# Design review: a minibinder for a Solirubrobacterales acyl dehydratase

The starting design is a 66-residue minibinder that lays one strand along a strand of its target, an acyl dehydratase from Solirubrobacterales. A long loop and another strand cover the neighbouring surface. All structures and outcomes here are computed, not measured, and may be mistaken.

Target sequence: MADASHIGLEIDRFSFPVEAGKLREWAVAVGGQDVETVPLTFAAVASHHRDQAAMVAALDLDIRRVVVGSVDWEYRAPVRVGDTLTGARVVTGVRTNDRGMTFITIETALRRADGEVAIVQTDTVIELP

Starting binder: MREGEVYIITPDGEVRPAPPVSITIEPLDPDDPDRARIRIDFYDPEKDELPDPVGPNEGPIVPVLR

Binder Ala36, Ile38, Ile40, Phe42 and Tyr43 make backbone hydrogen bonds along the target strand from Gly69 to Tyr75. Binder Arg37 and Arg39 form salt bridges with target Asp72, while binder Ile38, Ile40 and Pro63 gather around target Trp73.

## Step 1: Leu28Phe/Ile61Leu

Binder Leu28 rests on target Glu74, and binder Ile61 on target Val68. The pair of swaps is inferior to the start by the score. Phe28 only grazes target Tyr75, and Leu61 loosens against target Val68, suggesting that shape matters as well as hydrophobicity.

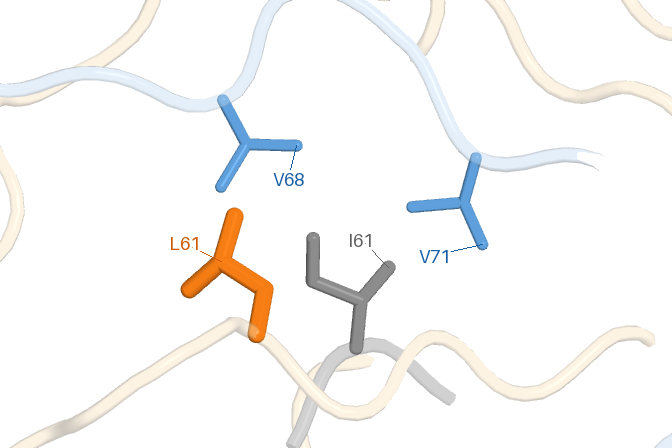
Ile61Leu beside target Val68 and Val71, with the old side chain gray, the new one orange and target residues blue. Each close-up shows one of several predicted models, with close polar atoms joined by dashes; the discussion ignores those that don't recur across predictions.

## Step 2: Asn57Ser

Binder Asn57, in the long loop, brushes target Gln52. The score is essentially unchanged, so the start stays. Serine makes the same marginal contact. Binder Arg35 loses contacts here, as in many later variants, so that loss alone is a poor explanation for any setback.

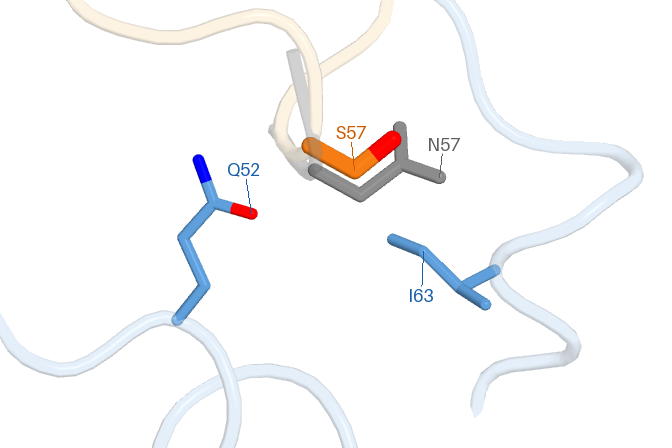
Asn57Ser near target Gln52 and Ile63.

## Step 3: Tyr43Phe/Leu65Lys

Binder Tyr43 lies against target Met101, Phe103 and Ile126, and binder Leu65 against target Thr41. By the score, the variant is inferior. Phe43 keeps the tyrosine's contacts, whereas Lys65 finds no lasting partner. That points toward position 65, though neither swap is tested alone.

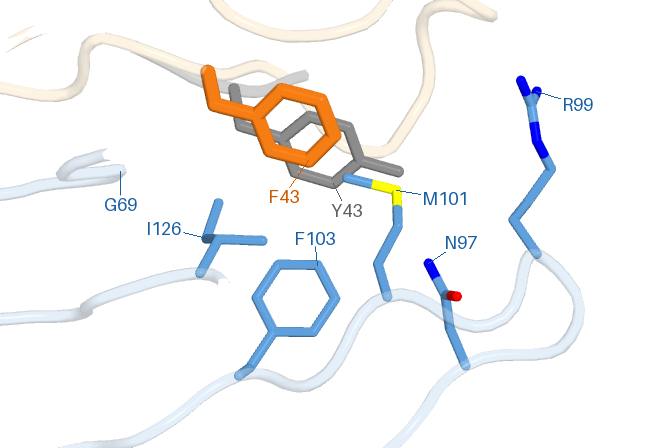
Tyr43Phe among target Met101, Phe103 and Ile126.

## Step 4: Gly55Ile/Ile61Phe

Binder Gly55 skims target Val66 and Val68, and binder Ile61 leans on the latter. The result is about level with the start and is not kept. Ile55 adds packing and a backbone hydrogen bond to target Val68, and Phe61 reaches target Val71, yet the extra contacts bring no predicted benefit.

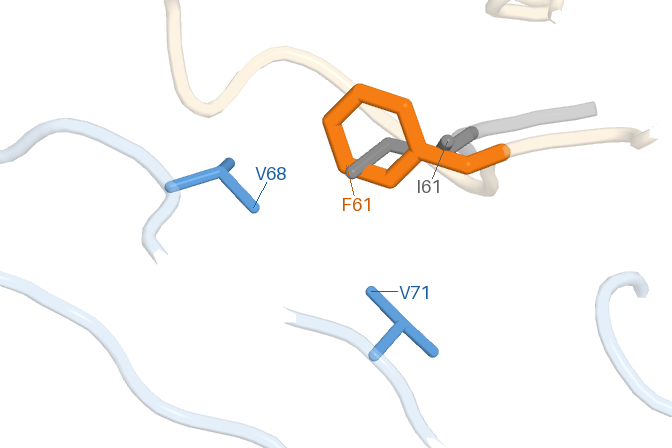
Ile61Phe beside target Val68 and Val71.

## Step 5: Asp52Tyr

Binder Asp52 has only a glancing contact with target Val67. This swap is superior by the score and gives the best design so far. Tyr52 has no steady target partner, but binder Asp48 gains hydrogen bonds to target Asn97 and Arg99 while some packing elsewhere lapses. The benefit may be indirect, through the way the loop settles.

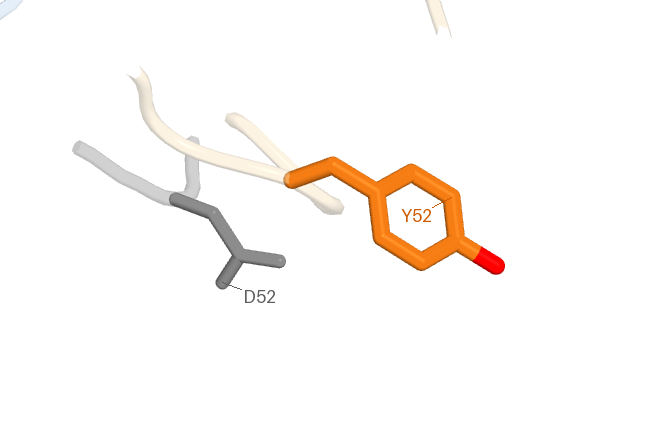
Asp52Tyr, with the old binder laid onto the new pose and no target residue near enough to draw.

## Step 6: Arg39Ser/Glu49Phe/Leu65Gln

Binder Arg39 bonds to target Ser70 and Asp72, binder Glu49 has no stable contact, and binder Leu65 meets target Thr41. The combination scores as inferior to the Tyr52 design. Ser39 offers only a hydrogen bond to target Asp72, and the other new residues engage nothing. The missing salt bridge is a plausible cost.

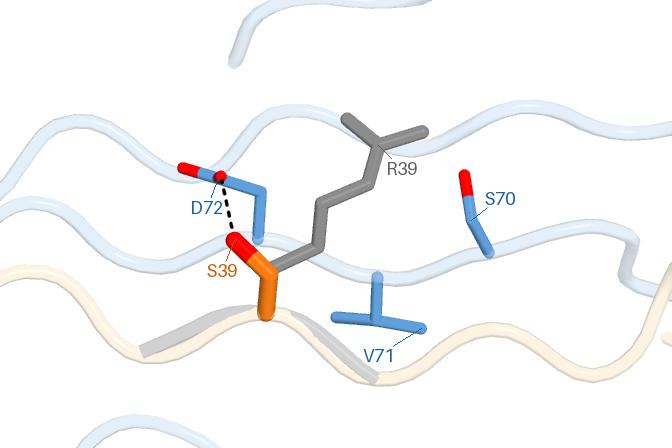
Arg39Ser opposite target Ser70, Val71 and Asp72.

## Step 7: Ile9Val/Leu28Glu

In the best design so far, binder Ile9 touches target Trp26 and binder Leu28 touches target Glu74. Swapping both is inferior by the score. The shorter Val9 loses the tryptophan, and Glu28 puts negative charge beside the target's glutamate. Either could be responsible.

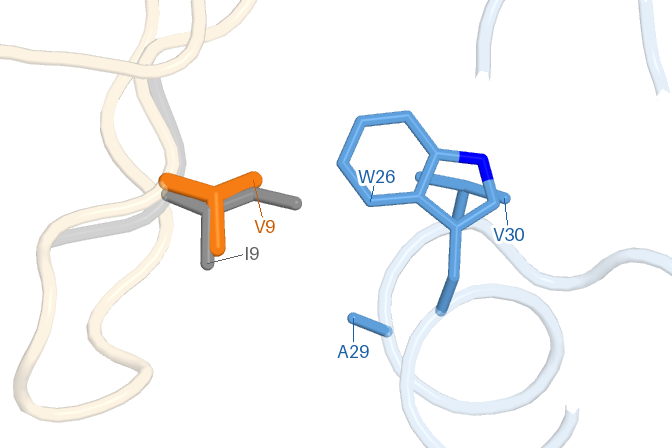
Ile9Val near target Trp26, Ala29 and Val30.

## Step 8: Arg39Phe/Pro63Ala

Binder Arg39 pairs with target Asp72, while binder Pro63 sits against target Thr41 and Trp73. The score rates this variant far inferior. Phe39 covers target Ser70 and Asp72 without bonding to them, and Ala63 loses the tryptophan. Polar and nonpolar losses probably add up.

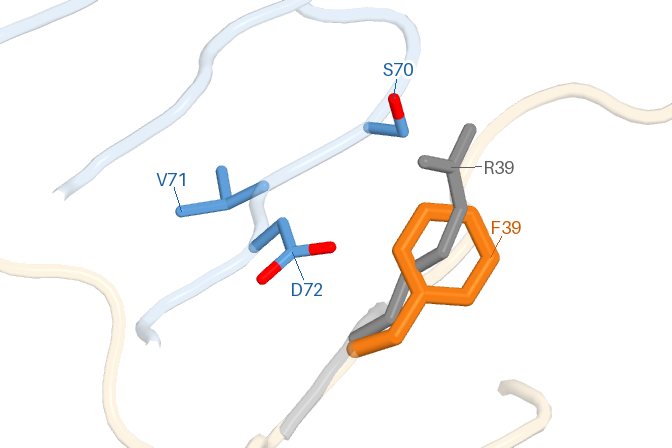
Arg39Phe over target Ser70, Val71 and Asp72.

## Step 9: Leu50Phe

Binder Leu50 nestles against target Val67 and Ile126. Phenylalanine proves inferior by the score. Its ring also reaches target Met101 and Leu128, but binder Asp48 loses its hydrogen bonds to target Asn97 and Arg99. The extra bulk may shift the loop at their expense.

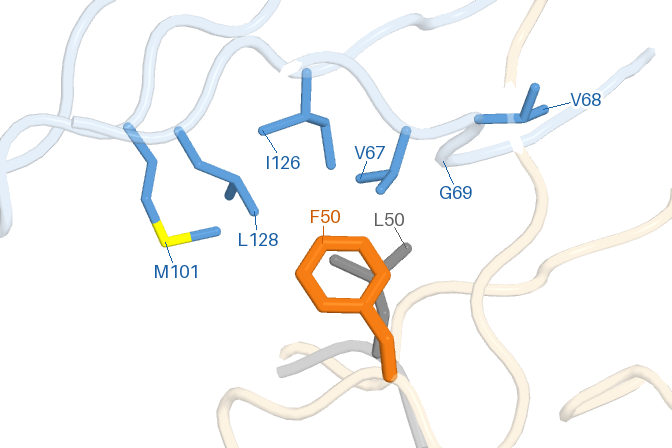
Leu50Phe among target Val67, Met101, Ile126 and Leu128.

## Step 10: Met1Glu/Asp34Thr/Phe42His

Binder Met1 now has no steady contact, binder Asp34 grazes target Leu40 and Tyr75, and binder Phe42 covers target Val68 and Gly69. Together the swaps are far inferior by the score. Contacts at the first two positions are unchanged, while His42 keeps its backbone bond but loses the packing. A smaller, more polar ring likely suits this patch poorly.

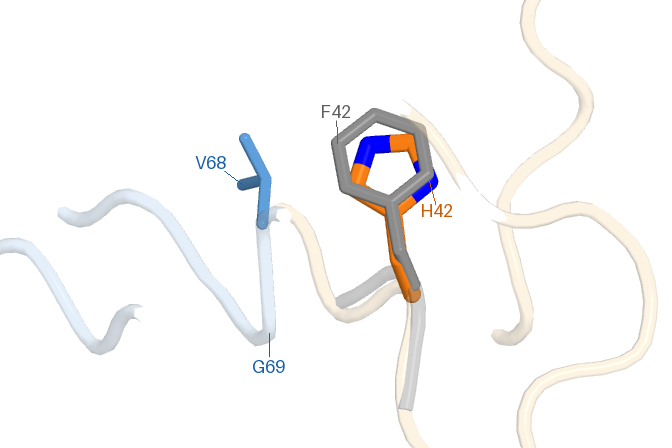
Phe42His beside target Val68 and Gly69.

## Step 11: Leu50Phe/Ile61Val/Pro63Gly

Binder Leu50 contacts target Val67 and Ile126, binder Ile61 target Val68, and binder Pro63 target Thr41 and Trp73. The outcome is an inferior score. Phe50 spreads as before, Val61 shifts to target Val71, and Gly63 gives up the proline's packing. Since Leu50Phe is unfavorable alone, the share of the other swaps is unclear.

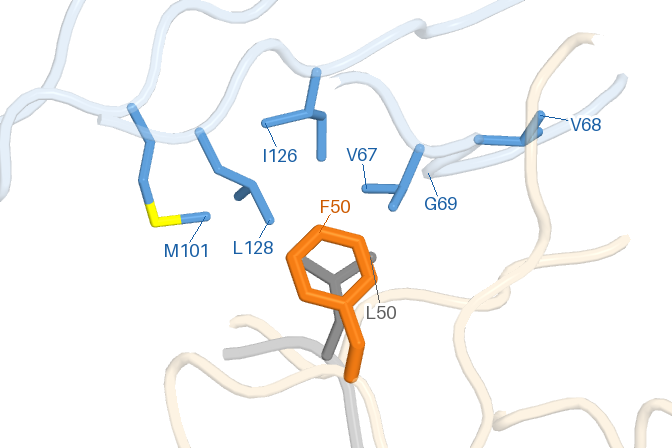
Leu50Phe with target Val67, Met101, Ile126 and Leu128.

## Step 12: Ile9Val/Ile38Gly/Glu49Ile

Binder Ile9 meets target Trp26, binder Ile38 fits among target Leu40, Trp73 and Tyr75, and binder Glu49 is unengaged. This set comes out far inferior by the score. Val9 again loses its packing, and Ile49 adds none. Gly38 retains only the backbone bond, probably leaving a hydrophobic gap and a floppier strand.

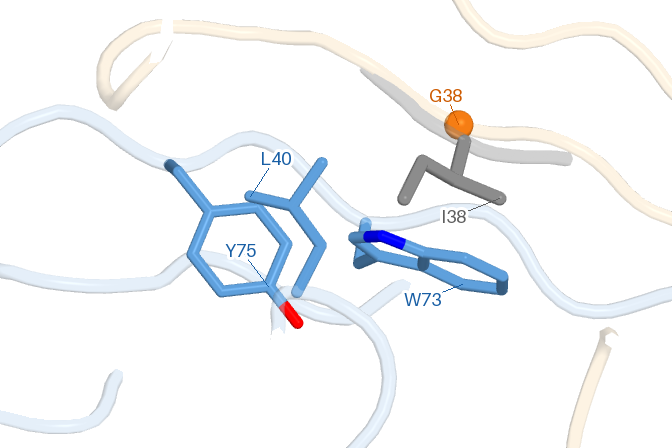
Ile38Gly among target Leu40, Trp73 and Tyr75.

## Step 13: Arg35Leu/Pro56Ala

Binder Arg35 bonds to the backbone of target Tyr75 and lies along target Arg76, Ala77 and Pro78. Binder Pro56 contacts target Gln52, Ile63 and Val66. By the score the pair is superior, and both swaps are carried forward. Leu35 rests on target Ala77, and Ala56 gains a backbone hydrogen bond with target Val66. Alanine has the amide hydrogen that proline lacks, and leucine removes a positive charge near target Arg76, so either may help.

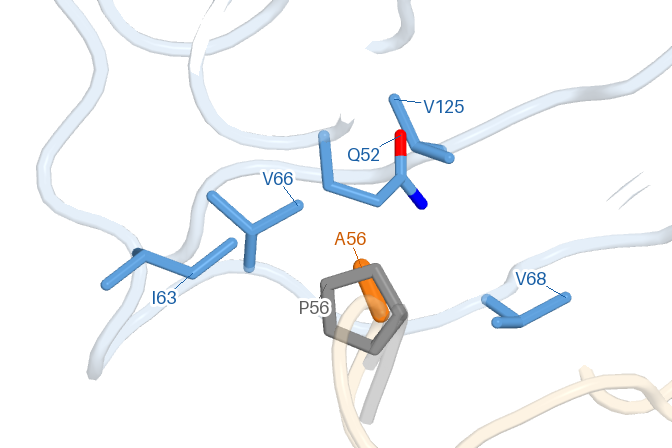
Pro56Ala near target Gln52, Ile63 and Val66.

## Step 14: Ile38Thr

Binder Ile38 now presses on target Leu40 and Trp73. Threonine is far inferior by the score. The backbone bond survives, but both side-chain contacts vanish. Since threonine is also branched and suits strands, this single swap suggests that hydrophobic bulk is what counts.

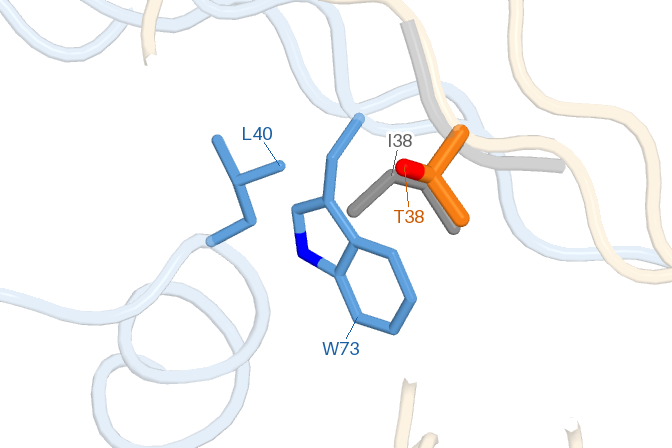
Ile38Thr beside target Leu40 and Trp73.

## Step 15: Leu35Asp/Phe42Tyr/Asp48Pro

Binder Leu35 touches target Ala77, binder Phe42 covers target Val68 and Gly69, and binder Asp48 bonds to target Asn97 and Arg99. The trio scores as inferior. Tyr42 preserves the ring's contacts, but Asp35 leaves the alanine, and Pro48 trades hydrogen bonds and a salt bridge for packing. Those two are the likelier costs.

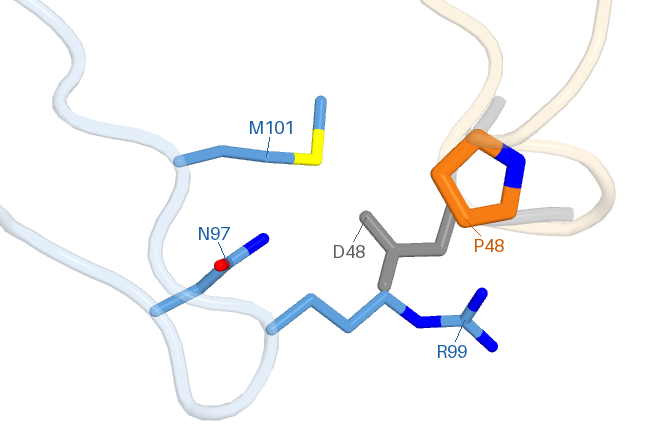
Asp48Pro near target Asn97, Arg99 and Met101.

## Step 16: Leu35Glu/Asn57Ile

Binder Leu35 sits on target Ala77, and binder Asn57 now lies against target Ile63. The score places this variant as far inferior. Glu35 moves to target Arg76 without forming a salt bridge, and Ile57 disengages. Both lost contacts may contribute, though they hardly explain so large a drop.

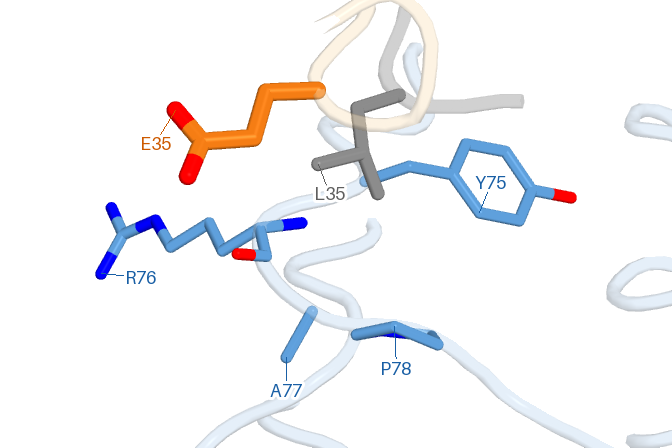
Leu35Glu along target Tyr75, Arg76, Ala77 and Pro78.

## Step 17: Glu14Arg/Asn57Asp/Pro60Ile

Binder Glu14 has no lasting target contact, binder Asn57 meets target Ile63, and binder Pro60 meets target His48. The result is superior by the score, and all three swaps join the best design so far. Arg14 and Asp57 gain no partners, while Ile60 spans target Trp26, Ala44 and His48. Fuller hydrophobic cover of these helices is the likeliest reason, although charge effects cannot be excluded.

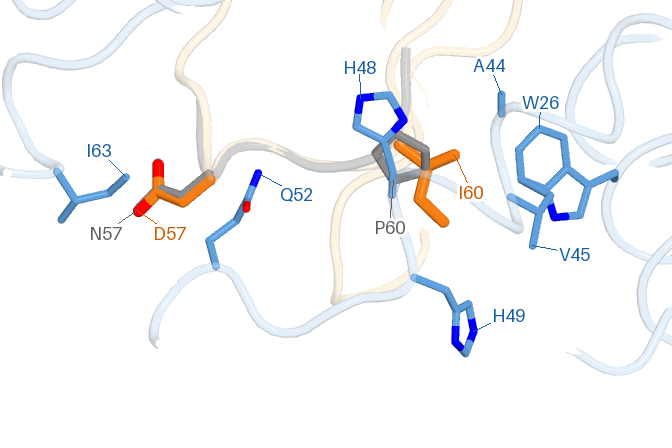
Pro60Ile and Asn57Asp with target Trp26, Ala44, His48 and Ile63.

## Step 18: Arg39Glu/Arg66Gln

Binder Arg39 bonds to target Ser70 and Asp72, whereas binder Arg66 merely brushes target Val30 and Gly31. These swaps are inferior by the score. Gln66 has no steady contact, and Glu39 replaces the salt bridge with a like charge beside target Asp72, probably the main penalty.

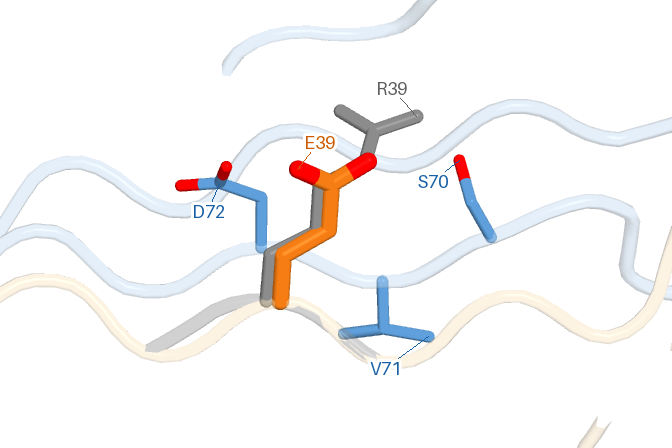
Arg39Glu opposite target Ser70, Val71 and Asp72.

## Step 19: Leu28His/Leu35Asn

Binder Leu28 rests on target Glu74, and binder Leu35 now covers target Ala77 and Pro78. By the score, the variant is far inferior. His28 keeps its partner, but Asn35 loses the leucine's packing, and binder Asp48 and Leu50 lose contacts farther off. A polar residue at position 35 is again suspect, though never tested alone.

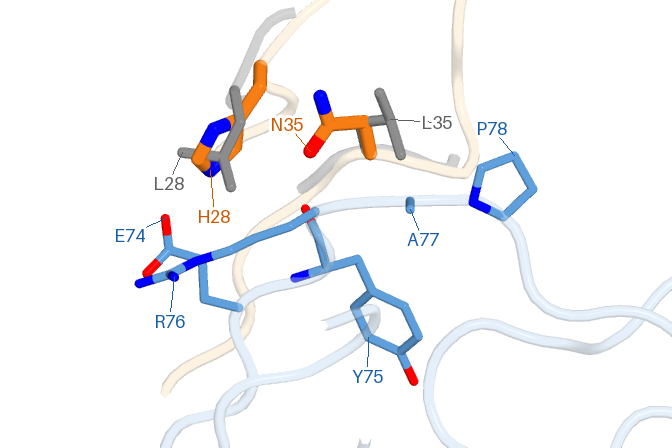
Leu35Asn and Leu28His along target Glu74 through Pro78.

## The final design

The best design overall comes from step 17 and carries Glu14Arg/Arg35Leu/Asp52Tyr/Pro56Ala/Asn57Asp/Pro60Ile. It is far superior to the start by the score, and its interface is predicted with confidence.

Final binder: MREGEVYIITPDGRVRPAPPVSITIEPLDPDDPDLARIRIDFYDPEKDELPYPVGADEGIIVPVLR

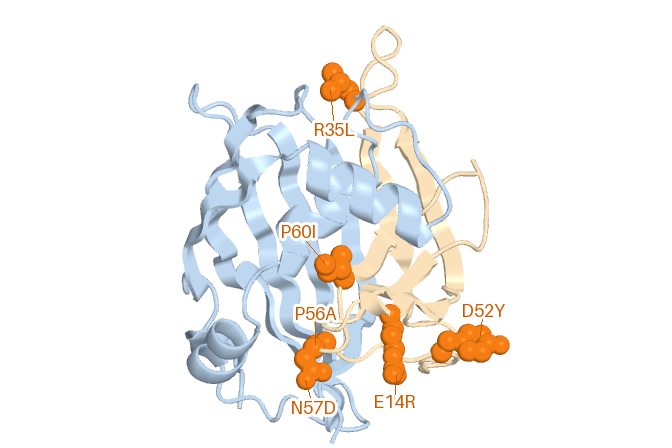
The final complex, with the target pale blue, the binder pale orange and side chains that differ from the start as orange spheres.

## What this target wants

The predictions favor a binder strand paired with target Gly69 through Tyr75 and supported by hydrophobic side chains. The clearest case is binder Ile38 against target Leu40 and Trp73. Combined swaps also suggest keeping binder Phe42 over target Val68, binder Pro63 by target Trp73, binder Leu35 on target Ala77 and Pro78, and binder Ile60 against the target's helices.

The favored polar contacts are binder Arg39 with target Ser70 and Asp72, and binder Asp48 with target Asn97 and Arg99. In the binder's long loop, the predictions prefer tyrosine to aspartate at 52, and possibly a residue at 56 whose backbone can bond to target Val66.

They argue against small or polar residues at binder position 38, acids facing target Asp72 or Glu74, and polar replacements for binder Leu35. Added bulk also calls for caution: phenylalanine at binder position 50 touches more of the target, yet is predicted to bind less well.